Target, a helix-turn-helix domain protein from Planctomycetia: MQNQARSNVLLVNAREAATMLAVSPRKLWAMTFEETPSLPYVRCGRLVRYSPNDLRRWIDVQRKGGDNDE

Starting nanobody, numbered sequentially along the chain: QVQLQESGGGLVQPGGSLRLSCAASGSFSKDMPMGWYRQPPGKQREWVATIPDPDDMRYADSVKGRFAISRDNAKNTVYLQMNDLKPEDTAVYYCNARRGFSNSWGQGTQVTVSS

In silico complex, binder last:
């Protein structure tokens, strides 16, 4: 049974999020605070956290020029 | 929906200062990250500064030490204090607020730095 269950994980830290998106930590911070459309995050006090569902949706937001409806 | 209105742009000499303001209205929340971007003539819009919280400010390298972003949550307003202005700072400056995957933008205010 090959399956990494992320079902119990509600939030991941910036290092984990960067790894999941195959980007550097610096790029992840740029995606969060510099670039638009921005990557949403959750602030837990001073900590910055990310929703895995938002990371997946981020990929969809980055996909430009999708198929046209004919 | 969040509405943003910039003000404070103008013509200024090199070395001068300007203070930009961005008033937020509508469904604005003090927890929304806000920032400033600029579009120089003939170039793409570029990031200037972001203030996710009143005590967390981030700046592009080109403006560090010269610009200061701040927010007044009682007035739903974000400021950009621009000091030691240079000709390369000439641009339309845009205020931005974020909620989820949505970005709200103001109309922009022109800043021109010229002799």
């Amino acid at each position: 049974m090959q399956n990494q269950a992320r079902s119990n994980v509600l939030l991941v830290n910036a290092r984990e999020a960067a790894t999941m998106l195959a980007v550097s930590p610096r790029k992840l911070w740029a995606m969060t605070f510099e670039e638009t459309p921005s990557l949403p995050y959750v602030r837990c006090g001073r900590l910055v956290r990310y929703s895995p569902n938002d990371l997946r949706r981020w990929i969809d937001v980055q996909r430009k020029g999708g198929d046209n409806d004919e | 929906q969040v509405q943003l209105q910039e003000s404070g742009g103008g013509l200024v000499q090199p070395g001068g200062s300007l203070r930009l303001s961005c008033a937020a209205s509508g469904s604005f929340s003090k927890d929304m990250p806000m920032g400033w971007y600029r579009q120089p003539p003939g170039k793409q819009r570029e990031w200037v500064a972001t203030i996710p919280d009143p005590d967390d400010m981030r700046y592009a390298d080109s403006v560090k030490g010269r610009f200061a972003i701040s927010r007044d949550n009682a007035k739903n307003t974000v400021y950009l204090q621009m000091n030691d202005l240079k000709p390369e700072d000439t641009a339309v400056y845009y205020c931005n607020a974020r909620r989820g995957f949505s970005n709200s933008w103001g109309q922009g205010t022109q800043v021109t730095v010229s002799s």

All structures and binding outcomes described here are computed predictions, not measurements.

## Step 1: positions 33 and 50

The variant p.Pro33Ile/p.Thr50Leu scores below the starting design, which is the first template. In the template, binder Pro33 rests against target Tyr41, and binder Thr50 touches target Phe33 and hydrogen-bonds to its backbone. The variant cannot be placed reliably on the target. Leucine lacks the hydroxyl for that bond and isoleucine may crowd its site, but the two effects cannot be separated.

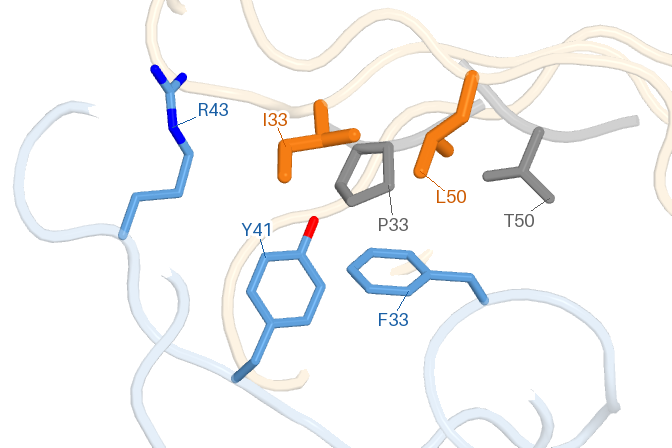
The substitutions p.Pro33Ile/p.Thr50Leu, with old side chains in gray, new ones in orange, and target Phe33, Tyr41 and Arg43 in blue. The close-ups each come from a single predicted structure, whose polar contacts are dashed; the discussion ignores those that don't recur across predictions.

## Step 2: positions 56 and 101

With p.Asp56Tyr/p.Phe101Gln, predicted affinity falls sharply. Binder Asp56 forms a salt bridge with target Arg43, while binder Phe101 lies across target Pro40, Asp54, Arg57, Trp58 and Val61. No dependable complex emerges for the variant. Losing the charge, trading a broad ring for a polar amide, or both could be responsible.

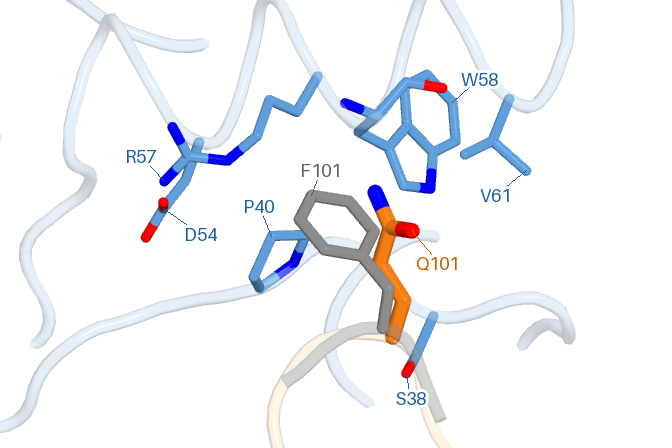
The substitution p.Phe101Gln beside target Pro40, Asp54, Arg57, Trp58 and Val61.

## Step 3: positions 33 and 52

The variant p.Pro33Ala/p.Pro52Val is predicted to bind far more tightly and becomes the template. Binder Pro33 and Pro52 simply lean on target Tyr41 and Phe33, respectively. Now Ala33 touches target Phe33 and hydrogen-bonds through its backbone to target Tyr41. Val52 sits against target Trp29 and Phe33 and makes a backbone hydrogen bond to target Arg43.

Proline has no backbone NH, so replacing it plausibly lets these loops bond along the target's strand, though neither substitution can be credited alone. Nearby, binder Asp53 and Asp56 give up their salt bridges to target Arg43, which binder Asp31 now touches. Target Trp29 gains a contact with binder Thr50 and a hydrogen bond with binder Asp56.

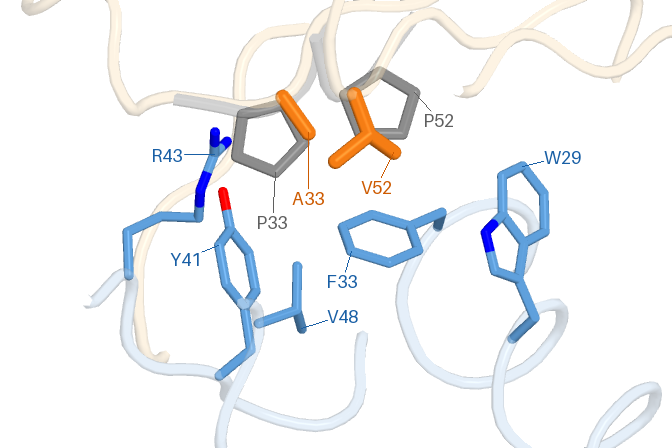
The substitutions p.Pro33Ala/p.Pro52Val with target Trp29, Phe33, Tyr41 and Arg43, the old binder overlaid on the new pose.

## Step 4: positions 52 and 101

The predicted effect of p.Val52Asp/p.Phe101Leu is strongly negative. In the template, binder Val52 meets the rings of target Trp29 and Phe33, and binder Phe101 covers target Pro40, Asp54, Arg57 and Trp58. The variant's placement is uncertain. Burying a carboxylate against aromatic rings is probably costly, and leucine may cover less surface than phenylalanine.

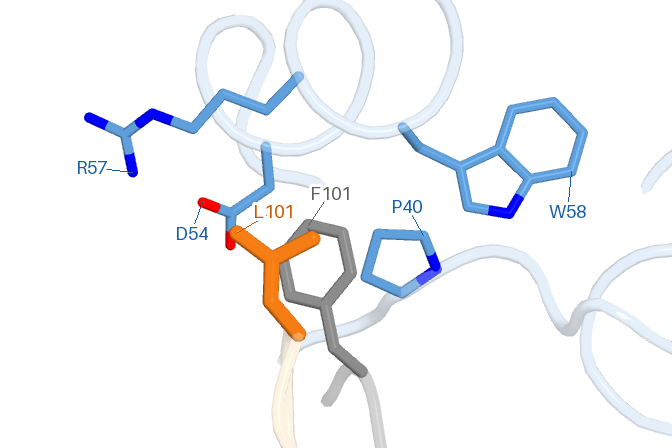
The substitution p.Phe101Leu with target Pro40, Asp54, Arg57 and Trp58.

## Step 5: position 99

Predicted affinity rises with p.Arg99Leu, and the substitution is carried forward. In CDR3, binder Arg99 only grazes target Tyr41, whereas Leu99 settles against it. A compact nonpolar side chain seems to fit this aromatic surface better than a long, flexible, charged one.

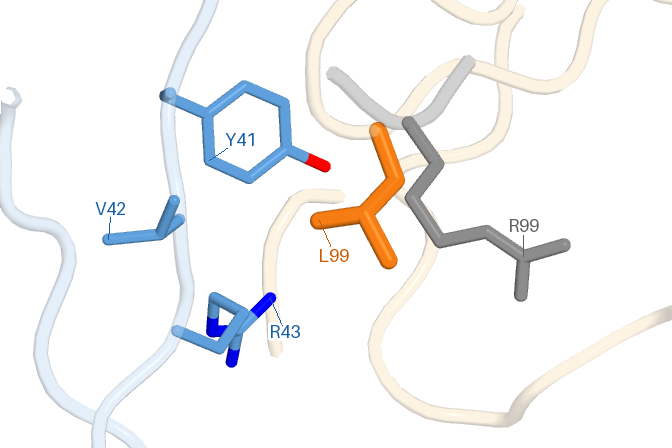
The substitution p.Arg99Leu next to target Tyr41, Val42 and Arg43.

## Step 6: positions 31 and 55

By the score, p.Asp31Ile/p.Asp55Gly is far inferior to the template. Binder Asp31 makes backbone hydrogen bonds to target Tyr41 and Arg43 and lies against the latter, while binder Asp55 pairs with target Arg46. The variant has no trustworthy bound model. Glycine removes a charge and may loosen CDR2, and branched isoleucine may distort CDR1, but the cause is unresolved.

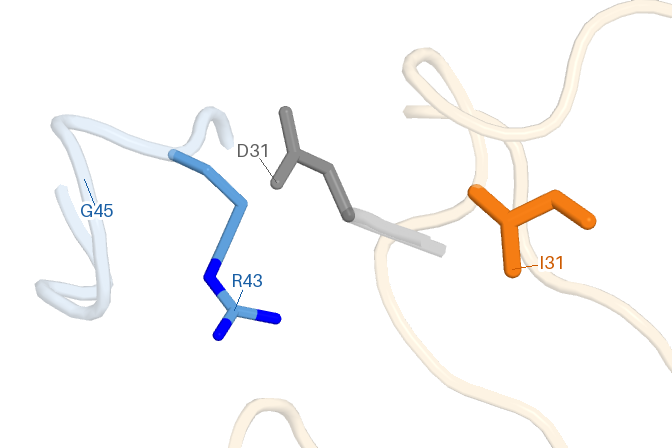
The substitution p.Asp31Ile near target Arg43 and Gly45, the variant overlaid on the earlier design's pose.

## Step 7: position 31

The variant p.Asp31Glu scores about level with the template, so Asp31 stays. Glu31 makes the same backbone hydrogen bonds to target Tyr41 and Arg43 and still lies against that arginine. Bonds made by the main chain presumably gain nothing from an extra methylene in the side chain.

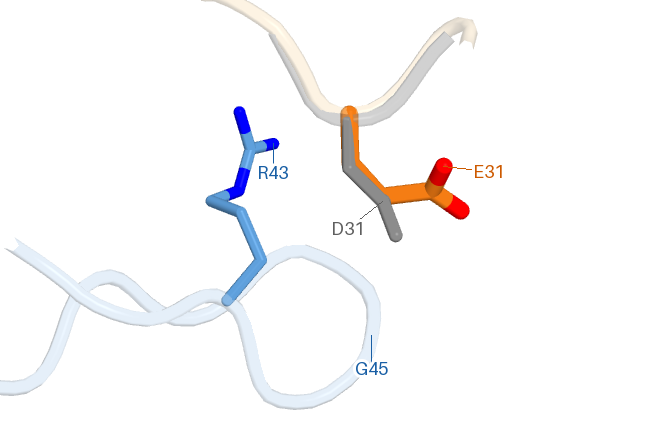
The substitution p.Asp31Glu with target Arg43 and Gly45.

## Step 8: positions 28 and 34

The pair p.Phe28Gly/p.Met34Val scores above the template, and both substitutions are kept. Neither CDR1 position holds a lasting contact with the target before or after, and binder Asp31 stops packing against target Arg43. The contacts do not explain the gain. An indirect effect on loop shape, from either substitution, is possible.

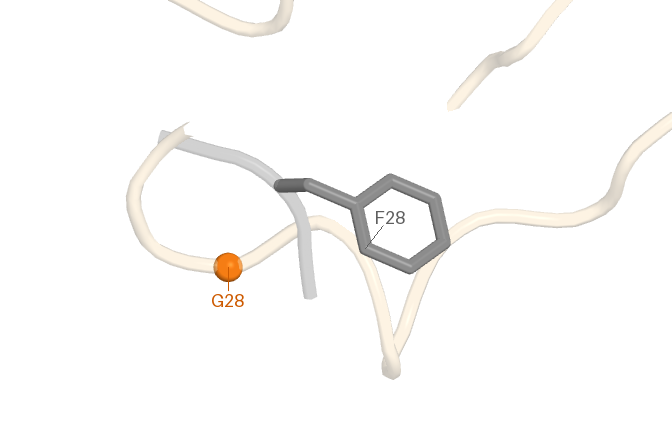
The substitution p.Phe28Gly, the old binder overlaid on the new pose, with no target residue close enough to draw.

## Step 9: position 98

With p.Arg98Lys, the nanobody is predicted to bind more weakly. Binder Arg98 hydrogen-bonds to the backbone of target Thr32 and Glu35, lies against target Phe33 and Ser38, and bonds through its own backbone to target Tyr41. Lysine keeps only the Ser38 and Tyr41 contacts. Positive charge alone therefore seems insufficient: arginine's flat guanidinium group can reach several carbonyls at once while also offering a face for packing.

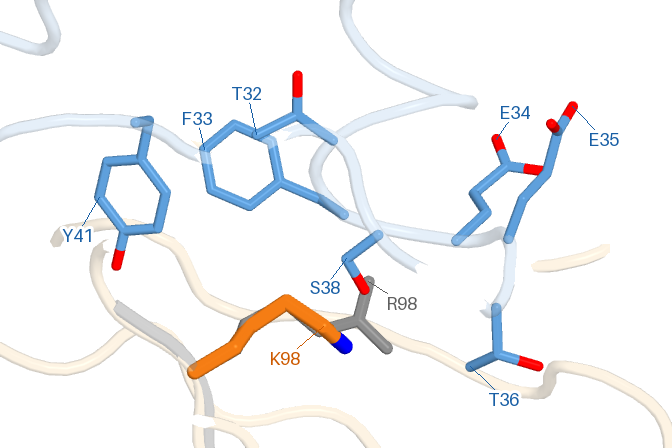
The substitution p.Arg98Lys among target Thr32, Phe33, Glu35, Ser38 and Tyr41.

## Step 10: position 101

The predicted effect of p.Phe101Tyr is roughly neutral, and the template is unchanged. Like Phe101, binder Tyr101 rests on target Pro40 and Asp54. It adds a hydrogen bond to that aspartate but loses contact with target Arg57, and the salt bridge from binder Asp53 to target Arg46 also goes. The gains and losses may cancel, or each may be small.

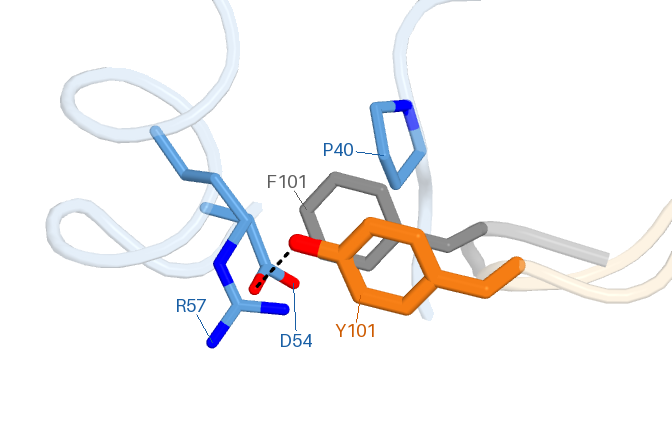
The substitution p.Phe101Tyr with target Pro40, Asp54 and Arg57.

## Step 11: positions 33 and 56

Predicted affinity falls steeply with p.Ala33Val/p.Asp56Thr. Binder Val33 keeps alanine's contacts and adds packing against target Tyr41. Binder Thr56 still touches target Trp29 but lacks aspartate's hydrogen bond to it, and binder Trp47 and Thr50 lose that tryptophan too.

New contacts from binder Tyr37 to target Thr36 and from binder Phe101 to target Trp58 do not compensate. A weakened hold on target Trp29 is a likely cause, whether from the missing hydrogen bond or from the bulkier valine shifting the binder.

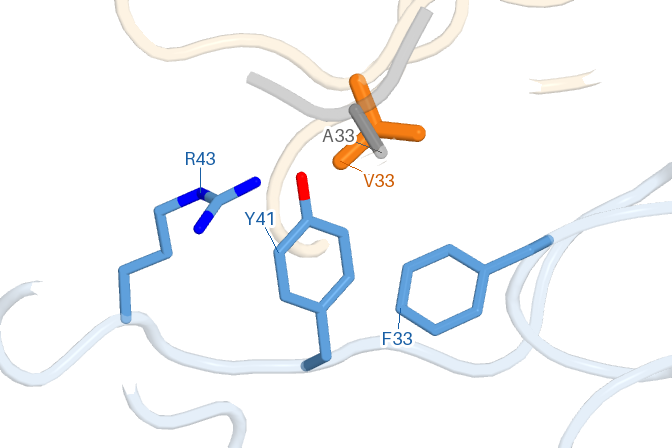
The substitution p.Ala33Val beside target Phe33, Tyr41 and Arg43.

## Step 12: positions 58 and 98

The variant p.Arg58Lys/p.Arg98Gly scores far below the template. Binder Arg58 lies on target Trp29, close to the like charge of target Arg26, and lysine would not remove that repulsion. Glycine at binder position 98 deletes the side chain that reaches target Thr32, Phe33, Glu35 and Ser38. No reliable arrangement is found for the variant. Step 9 makes the loss of Arg98 the stronger suspect, although Lys58 may contribute.

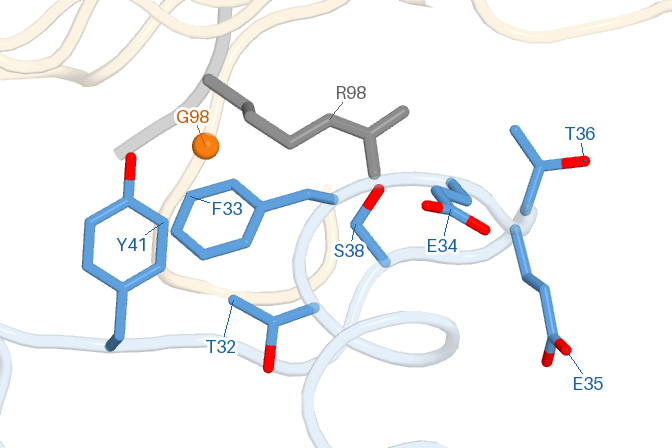
The substitution p.Arg98Gly with target Thr32, Phe33, Glu35, Ser38 and Tyr41.

## Step 13: position 55

Predicted affinity hardly moves with p.Asp55Glu, which is not carried forward. Binder Asp55 forms a salt bridge with target Arg46, while Glu55 finds no consistent partner. The bridge thus appears to be worth little, and its loss alone is unlikely to explain step 6.

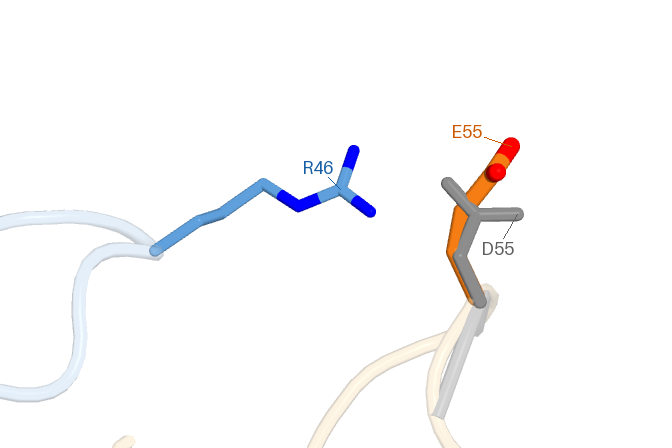
The substitution p.Asp55Glu and target Arg46.

## Step 14: position 98

The variant p.Arg98Leu is predicted to bind much more weakly. Leucine preserves the packing against target Phe33 and Ser38 and the backbone bond to target Tyr41, but it cannot hydrogen-bond to target Thr32 and Glu35.

Its neighbours suffer too: binder Leu99 and Gly100 lose their packing and backbone bond, respectively, with target Tyr41. Binder Asp53 parts from target Arg46, while binder Tyr37 picks up target Thr36. Together with step 9, this suggests that arginine's hydrogen bonds anchor CDR3 in a way that nonpolar bulk cannot.

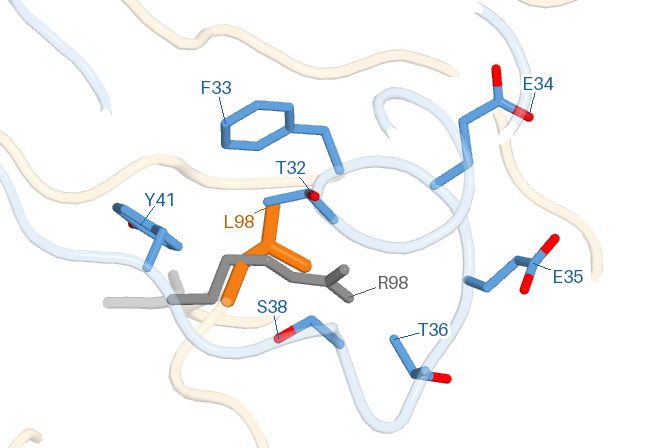
The substitution p.Arg98Leu among target Thr32, Phe33, Glu35, Ser38 and Tyr41.

## Step 15: position 31

By the score, p.Asp31Tyr is about equal to the template, which stays as it is. Binder Tyr31 retains the backbone hydrogen bond to target Arg43 and adds packing against target Arg43 and Gly45, while binder Asp53 loses its salt bridge to target Arg46. The ring apparently has room but brings no net benefit.

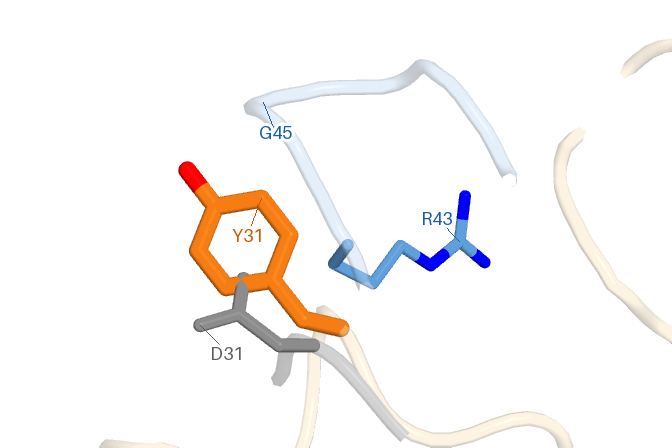
The substitution p.Asp31Tyr beside target Arg43 and Gly45.

## Step 16: position 31

With p.Asp31Asn, predicted affinity is essentially unchanged, and Asp31 is retained. Both residues make the same backbone hydrogen bond to target Arg43, so the negative charge seems dispensable. Glutamate, tyrosine and asparagine are all tolerated here. Isoleucine, tried only alongside another substitution, remains in doubt.

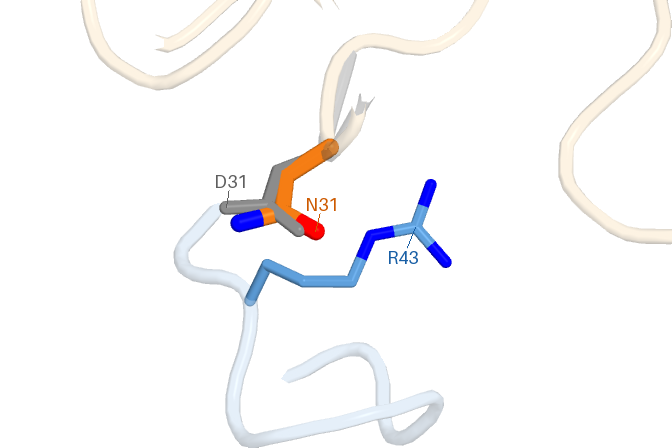
The substitution p.Asp31Asn with target Arg43.

## The resulting design

The best design carries p.Phe28Gly/p.Pro33Ala/p.Met34Val/p.Pro52Val/p.Arg99Leu, from steps 3, 5 and 8. It scores far above the starting nanobody, and its interface is modelled with confidence.

Final sequence: QVQLQESGGGLVQPGGSLRLSCAASGSGSKDMAVGWYRQPPGKQREWVATIVDPDDMRYADSVKGRFAISRDNAKNTVYLQMNDLKPEDTAVYYCNARLGFSNSWGQGTQVTVSS

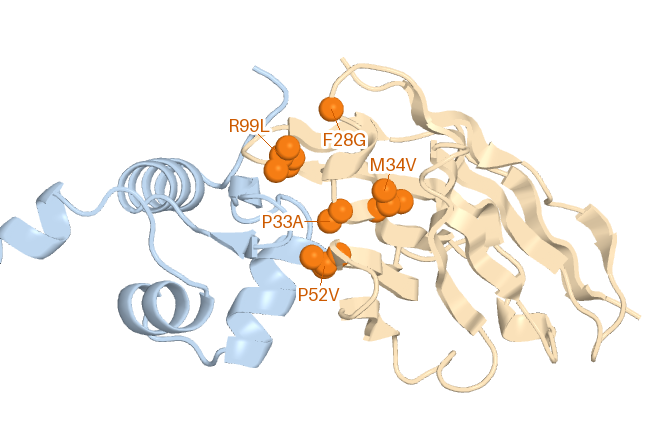
The whole final complex, with the target in pale blue, the binder in pale orange, and side chains that differ from the start as orange spheres.

## What the predictions favor

The predictions favor a binder whose backbone hydrogen-bonds to target Tyr41 and Arg43, here through binder positions 31, 33, 52, 98 and 100. Small Ala33 and nonpolar Val52, as a pair, suit this surface much better than two prolines. Target Trp29 and Phe33 form an aromatic patch that these two residues cover along with binder Trp47, Thr50, Asp56 and Arg58, with Thr50 and Asp56 also supplying hydrogen bonds. Framework Tyr37 and Trp105 extend the interface to target Glu34 and Thr36.

In CDR3, the clearest preference is for arginine at 98, bonded to the backbone of target Thr32 and Glu35. Leucine is favored over arginine at 99, against target Tyr41, and either phenylalanine or tyrosine serves at 101. Binder position 31 accepts varied side chains, and 55 accepts glutamate even without its salt bridge. Gly28 and Val34 help as a pair for reasons the contacts do not show.

The main thing to avoid is replacing binder Arg98, even with lysine. Evidence from paired substitutions only also argues against branched side chains at binder positions 31 and 33, leucine at 50, a negative charge at 52, glycine at 55, replacing Asp56, and removing the aromatic ring at 101.